Side-chain replacements in a minibinder against an IrrE-like protein

The target is a bacterial IrrE N-terminal-like domain-containing protein, possibly a single domain of it.

Target sequence: MSKSAEWTKLSQFQKSVIEKQHSEVPVKLGQIAKDLGLVVKKTTLTANISGQIKEEQDGTVNIKINRHDVKTRQRYTLAHEISHFLLHRHLLKDGITDDVLYRSSQSTAIEREADRLAADIIMPMEHVLRLKQLHATDKKGELLYEAIAEDMAVSAIALKNRLGVK

The starting minibinder has 81 residues: MKNFSDKFKFYVAYALVFADDLEDLEEFFGIDKKIFDEYSKEELKELAEIFYEEAKKFYKLNSKEKKEEFVKNSLKILLLK

Structure prediction before any mutation:
């Protein structure tokens, strides 16, 4: 099974928290967040912001998810913000907001790192491949990818990106 | 009716403040939604009031209207399968 370079940077404890939830799909991201001590809030954010993660003065790490996004985007956002906690802890006191206005080469790299790890968290490849084999018996093309994505509670676009399909 | 720990009551009360539906309890808040399957409607109403008492410790729910809204929405979430 292929994991990102970002996955290899995780502690054994962090890997075990995530892997405990990889026995079933859809992956229970809320349980991962809870086991990492993260506080999740669904709230109204502006339309161009899917999520935010910030460490408060008392040490609490809050994740905000835009409640107006579709559920599959909300789930991906949670995986993405968990990835920032795991990889970019040092940035959390200032907060990380998914806002296109503050792009730099470093901020783009930070977002790509988070996306690579998020894919490992929310779409474990063993289940992606198992479900592809299962559904390929009677589905082709877009219908195949939609069926896999539905089982994993992700968007078809995210699933196709995971598989490297256009 | 089972006696839930104070920590579990807090986690469920917190989730009920922010959740839109039963699936959210598992998806975003780490609550096993099956734990509520064994309760009658009357028992779930009692639980919703217990969770209200926990929620008001950390969220502004002190008015009669906010209590009724919280309990109604919580019961709706907990009954939705």

The site on the target spans a helix running from L29 to D35, a strand from V39 to K42, a loop bearing R67, and another helix carrying K71, Q74, R75 and L78. It mixes positively charged side chains with nonpolar surface. All structures and binding outcomes here are computational estimates, and none has been measured.

Each design modifies the working design, meaning the best one so far, which is initially the starting sequence. Target residues are labelled as such, and all others belong to the binder.

The first design combines D20A and E26A. D20, in a loop, forms salt bridges with target K42 and R67, while E26, in helix 2, pairs with target K28. With these replacements, recognition of the target is predicted to deteriorate sharply, and neither is kept. No reliable bound arrangement emerges. Losing acidic partners for a basic surface is a plausible cause, though the two effects cannot be separated.

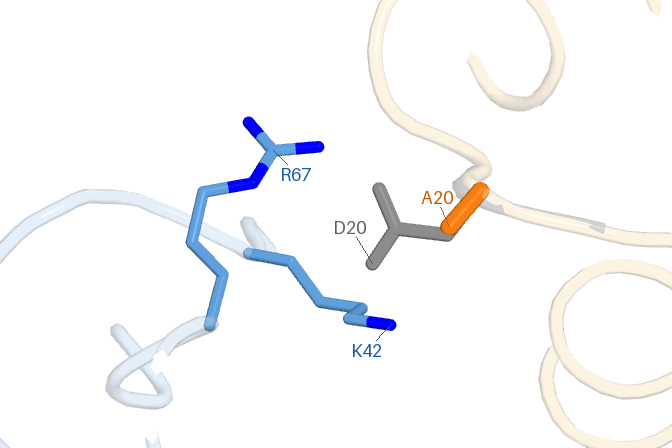
D20A overlaid on the earlier pose near target K42 and R67, with the old side chain gray, the new one orange and target residues blue. Only one of the repeated predictions is pictured each time, with dashes for its possible hydrogen bonds; the text follows the consensus of the predictions, so the two can differ.

E23G and G30N alter a glutamate that grazes target K71 and a loop glycine whose backbone hydrogen-bonds to target K34. The pair is expected to render the binder far less potent and is set aside. The complex cannot be modelled with confidence. Glycine may loosen helix 2, or asparagine may fit the loop poorly.

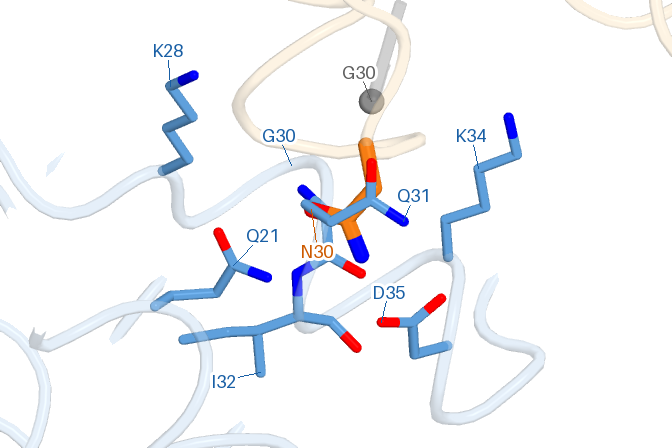
G30N overlaid on the earlier pose near target G30, Q31 and K34.

The next design joins E26A with E27R. E26 pairs with target K28, and the backbone of E27 hydrogen-bonds to that of target G30. There is reason to expect much weaker binding, so the starting sequence stays. The binder's placement is again uncertain. Removing acids while adding arginine probably makes helix 2 a poorer match for the positive site.

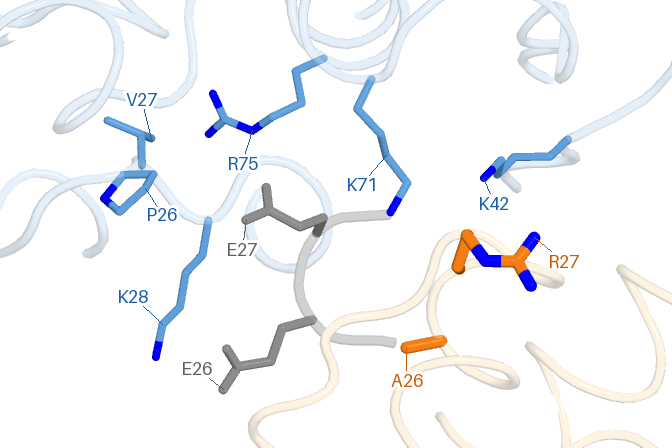
E27R and E26A overlaid on the earlier pose near target K28, K71 and R75.

F28W replaces a helix 2 ring that rests against target K42, Q74, R75 and L78. The predicted effect on target engagement is a large improvement, and this becomes the working design. W28 keeps those neighbours, reaches target L29 and forms backbone hydrogen bonds with target G30 and Q31. The binder shifts, so that Y11 gains a hydrogen bond to target Q31 and Y14 leaves target V39 and V40 for the backbone of target K34. The larger ring may fill the space between the target helices better and so reseat the binder.

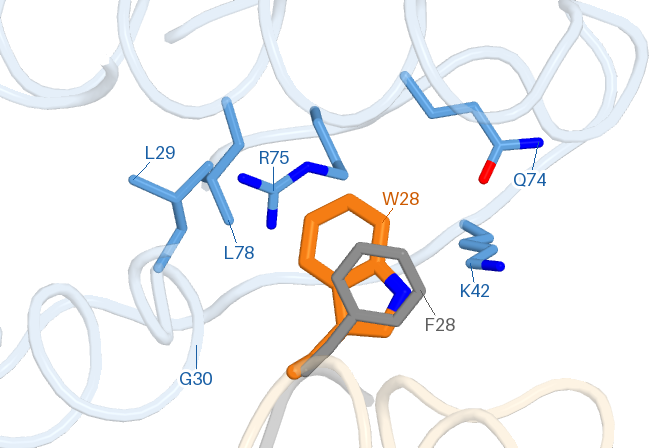
F28W among target L29, K42, Q74, R75 and L78, with the old binder overlaid on the new pose.

Y11G and W28F change the helix 1 tyrosine lying against target Q31 and K34 and the tryptophan between the target helices. In this variant, the modelled association is far weaker than in the working design, which is retained. G11 makes no lasting contact, F28 lacks the backbone bonds to target G30 and Q31, and a shift returns Y14 to target V39 and V40. Either replacement could contribute.

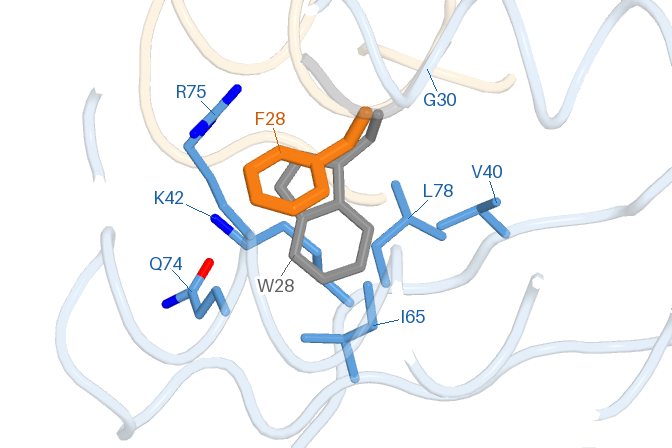
W28F near target I65, Q74, R75 and L78, with the old binder overlaid on the new pose.

F10S and Y11D replace adjacent rings that both lean on target K34, with Y11 also hydrogen-bonding to target Q31. Should both be made, recognition is predicted to improve, and they join W28 in the working design. S10 hydrogen-bonds to target K34, while D11 forms a salt bridge with that lysine and keeps the bond to target Q31, despite sitting near the like charge of target D35. Elsewhere, F29 meets target Q31, F58 meets target K34, and Y59 bonds to the backbone of target V40. Small polar groups may suit the lysine's charged tip better than rings do, but the credit belongs to the pair.

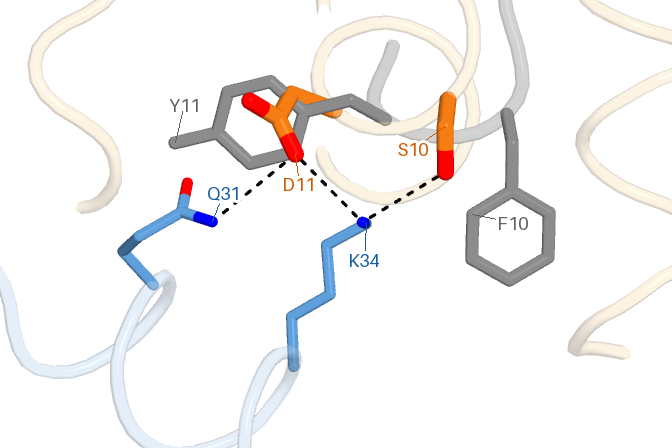
Y11D and F10S beside target Q31 and K34.

W28F now comes with N62D. W28 touches target L29, G30, Q74, R75 and L78, whereas loop residue N62 has no regular partner. Predicted potency is about equal, and the working design stands. This time F28 holds backbone bonds to target L29, G30 and Q31. Tryptophan's advantage may therefore depend on the surrounding sequence, with phenylalanine sufficient when the backbone stays seated, although compensation by D62 cannot be excluded.

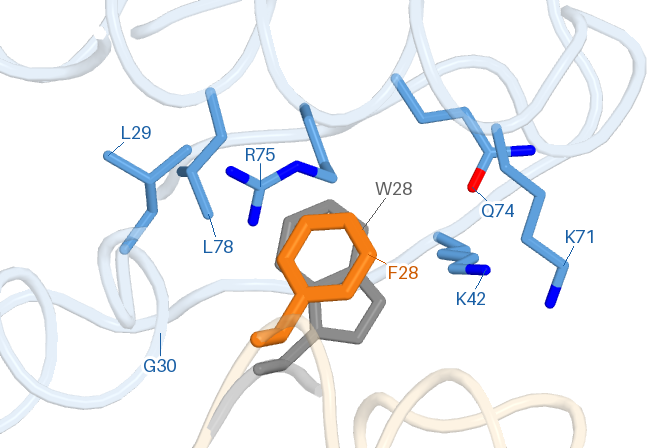
W28F among target L29, G30, Q74, R75 and L78.

F18I and E26Q affect a helix 1 ring lying along target V40, K41 and K42 and a glutamate that now only brushes target K28. Binding is expected to be neither noticeably stronger nor weaker, and the pair is not adopted. I18 still covers target V40 and K42, while Q26 makes no steady contact. Another nonpolar side chain apparently serves at 18, and the charge at 26 seems dispensable in this pose.

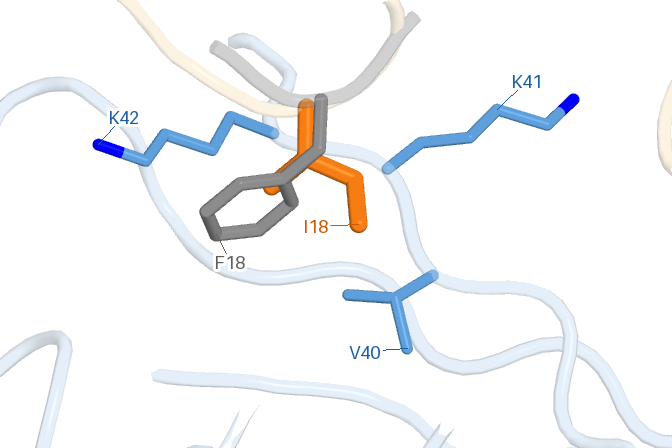
F18I against target V40, K41 and K42.

D11N removes the charge from the aspartate that engages target Q31 and K34. Computed engagement is comparable to that of the working design, so D11 stays. N11 hydrogen-bonds to both of those residues. The lost salt bridge may be offset by the new hydrogen bond and by relief of repulsion from target D35.

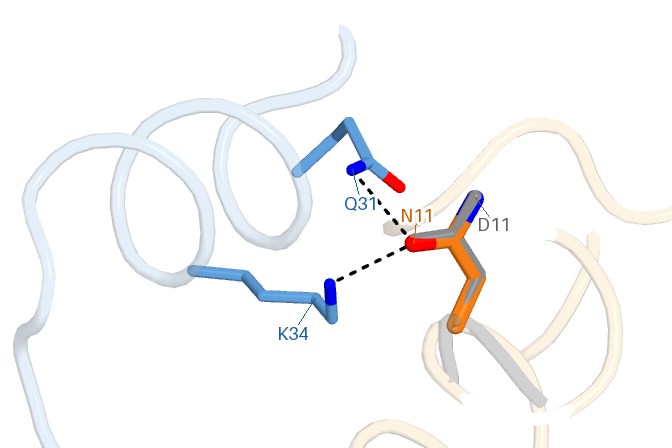
D11N beside target Q31 and K34.

E26H replaces the glutamate at the fringe of target K28. The predicted association is about as strong as before, and E26 remains. Histidine likewise only skims the lysine, while Y14 gains a bond to the backbone of target V40. So marginal a position probably leaves little to gain or lose.

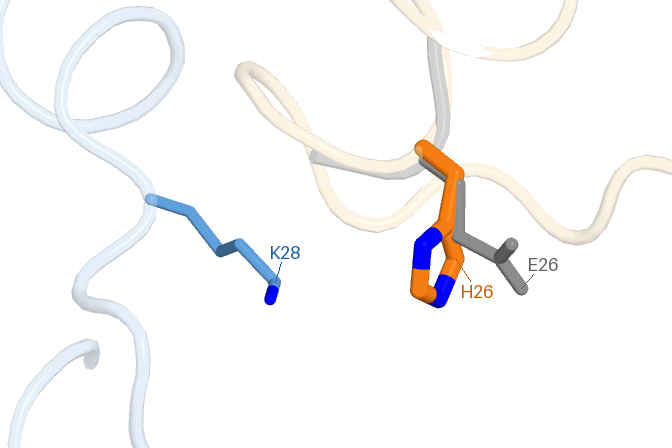
E26H near target K28.

D11W puts a bulky ring in place of the aspartate paired with target K34. Recognition is predicted to deteriorate, and the replacement is dropped. W11 still bonds to target Q31 and touches target K34, but both the salt bridge and the hydrogen bond from S10 to that lysine disappear. Unlike asparagine, tryptophan seems to offer the lysine no polar compensation.

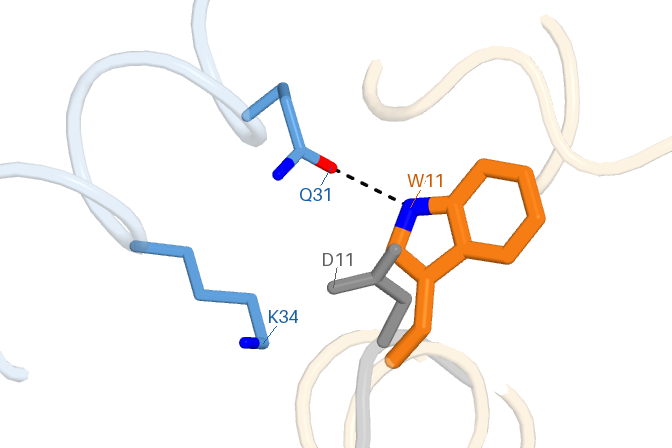
D11W beside target Q31 and K34.

D11N and F29L change the same aspartate and a helix 2 ring lying over target G30 and Q31. Together they are expected to render the binder less potent, and they are not carried forward. N11 bonds as it does alone, and L29 keeps the ring's partners. Since D11N by itself is roughly neutral, F29L is the likelier cause. The contacts do not show why, though a flat ring may cover the helix surface at target G30 more fully.

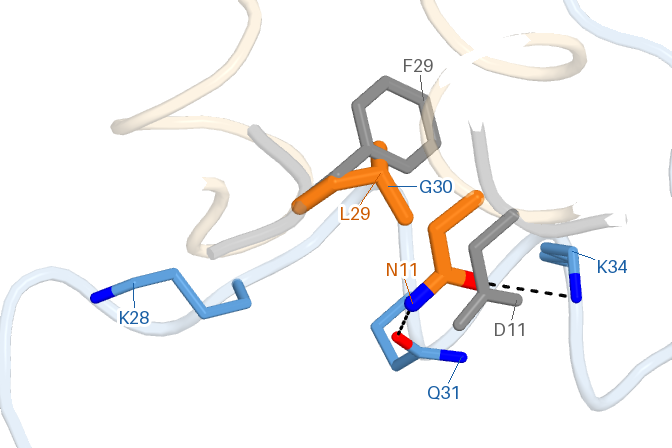
D11N and F29L near target G30, Q31 and K34.

F18D and F29W replace the ring along target V40 to K42 and the ring over target G30 and Q31. There is reason to expect far weaker binding, leaving the working design unchanged. D18 touches target K41 and bonds to the backbone of target K42 but leaves target V40, while W29 and D11 both lose target Q31. A charge may be ill suited to the nonpolar patch that phenylalanine and isoleucine cover, but W29 may share the blame.

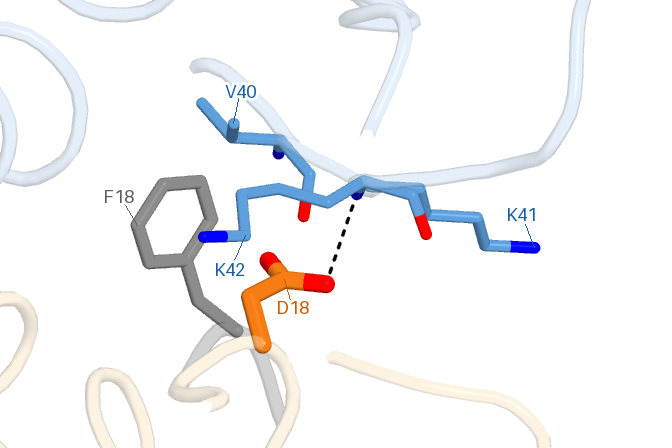
F18D against target V40, K41 and K42.

Another design pairs Y14D with F29W. Y14 rests on target K34 and hydrogen-bonds to the backbone of target L38, while F29 covers target G30 and Q31. Modelled engagement is greatly reduced, and neither replacement is kept. D14 forms a salt bridge with target K34 but misses target L38. W29 keeps the old contacts and adds target K34, which F58 loses. The new charge pair apparently cannot make up for the shorter reach at 14, the extra bulk at 29, or both.

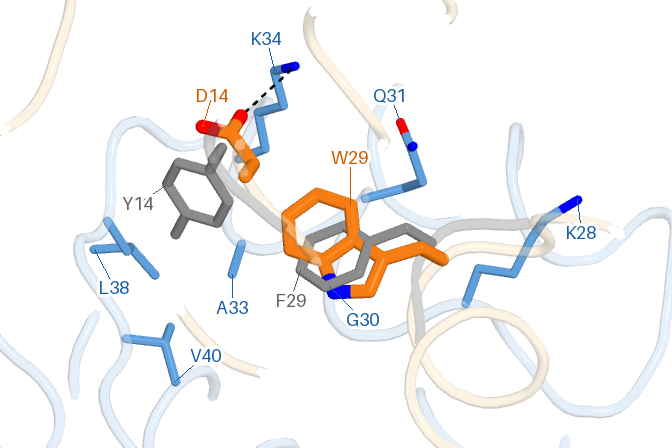
F29W and Y14D near target G30, Q31, K34 and L38.

Y14R alone replaces the tyrosine spanning target K34 and L38. In this variant, predicted binding is far weaker, so Y14 stays. No dependable pose is available to explain it, but arginine may be repelled by target K34. Taken with the design containing Y14D, this suggests that the position benefits from tyrosine's neutral ring and hydroxyl.

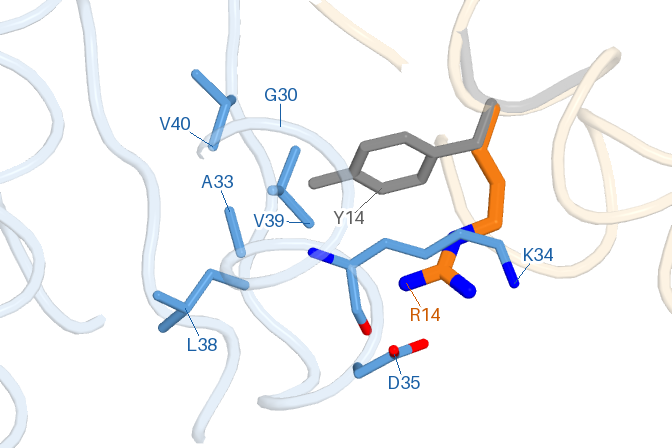
Y14R overlaid on the earlier pose near target K34, L38 and V40.

E27K and F58V change a glutamate paired with target K71 and a helix 4 ring touching target K34. Recognition is predicted to continue essentially unaltered, and the working design is retained. K27 lies against target P26 and bonds through its backbone to target R75, while V58 touches target V39. D21 takes up a salt bridge with target K71, which may explain why the charge reversal is tolerated.

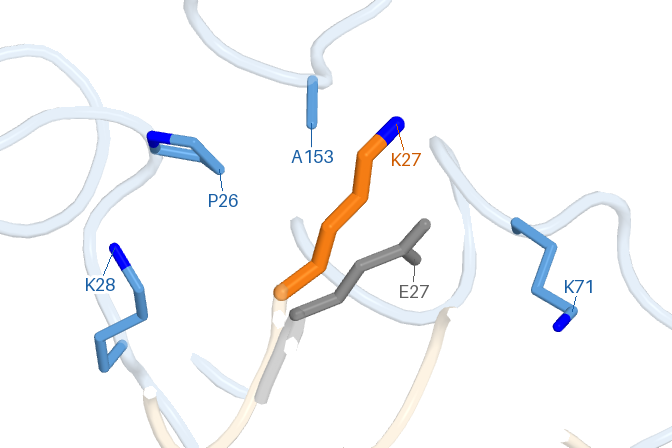
E27K near target P26, K28 and K71.

The best design overall carries F10S, Y11D and F28W. It has a confidently modelled interface and is predicted to bind far better than the start.

Its sequence is: MKNFSDKFKSDVAYALVFADDLEDLEEWFGIDKKIFDEYSKEELKELAEIFYEEAKKFYKLNSKEKKEEFVKNSLKILLLK

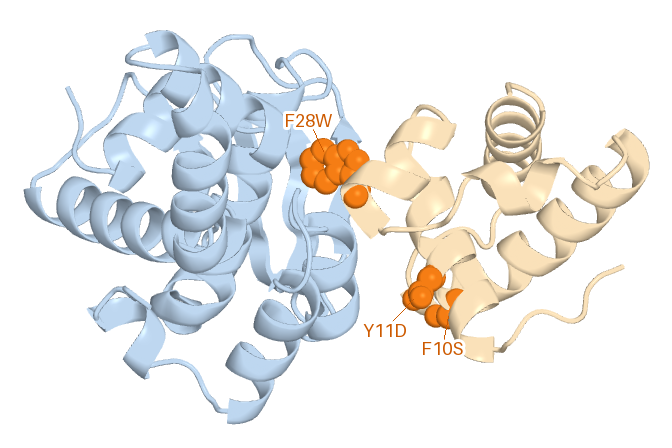
The whole final complex, with the target pale blue, the binder pale orange and side chains that differ from the start as orange spheres.

The predictions favor an aromatic anchor at binder position 28, set against target Q74, R75 and L78 with its backbone bonded to target G30 and Q31. Tryptophan is the safer choice, although phenylalanine matches it in a design that also has S10, D11 and D62. Around target Q31 and K34, they favor small polar side chains, serine at 10 together with aspartate or asparagine at 11, backed by tyrosine at 14 and phenylalanine at 29. The target strand suits a nonpolar residue at 18, either phenylalanine or isoleucine, with Y59 alongside. D20 and D24 supply acids for the basic patch of target K42, R67 and K71, though neither is tested alone.

Positions 26, 27 and 58 appear tolerant in the best design, even though paired replacements that strip acids from the starting sequence fare very badly. The predictions argue against such losses of negative charge, and against tryptophan at 11 or arginine at 14. On the evidence of paired replacements, they also discourage glycine at 11 or 23, aspartate at 14 or 18, leucine or tryptophan at 29, and asparagine at 30.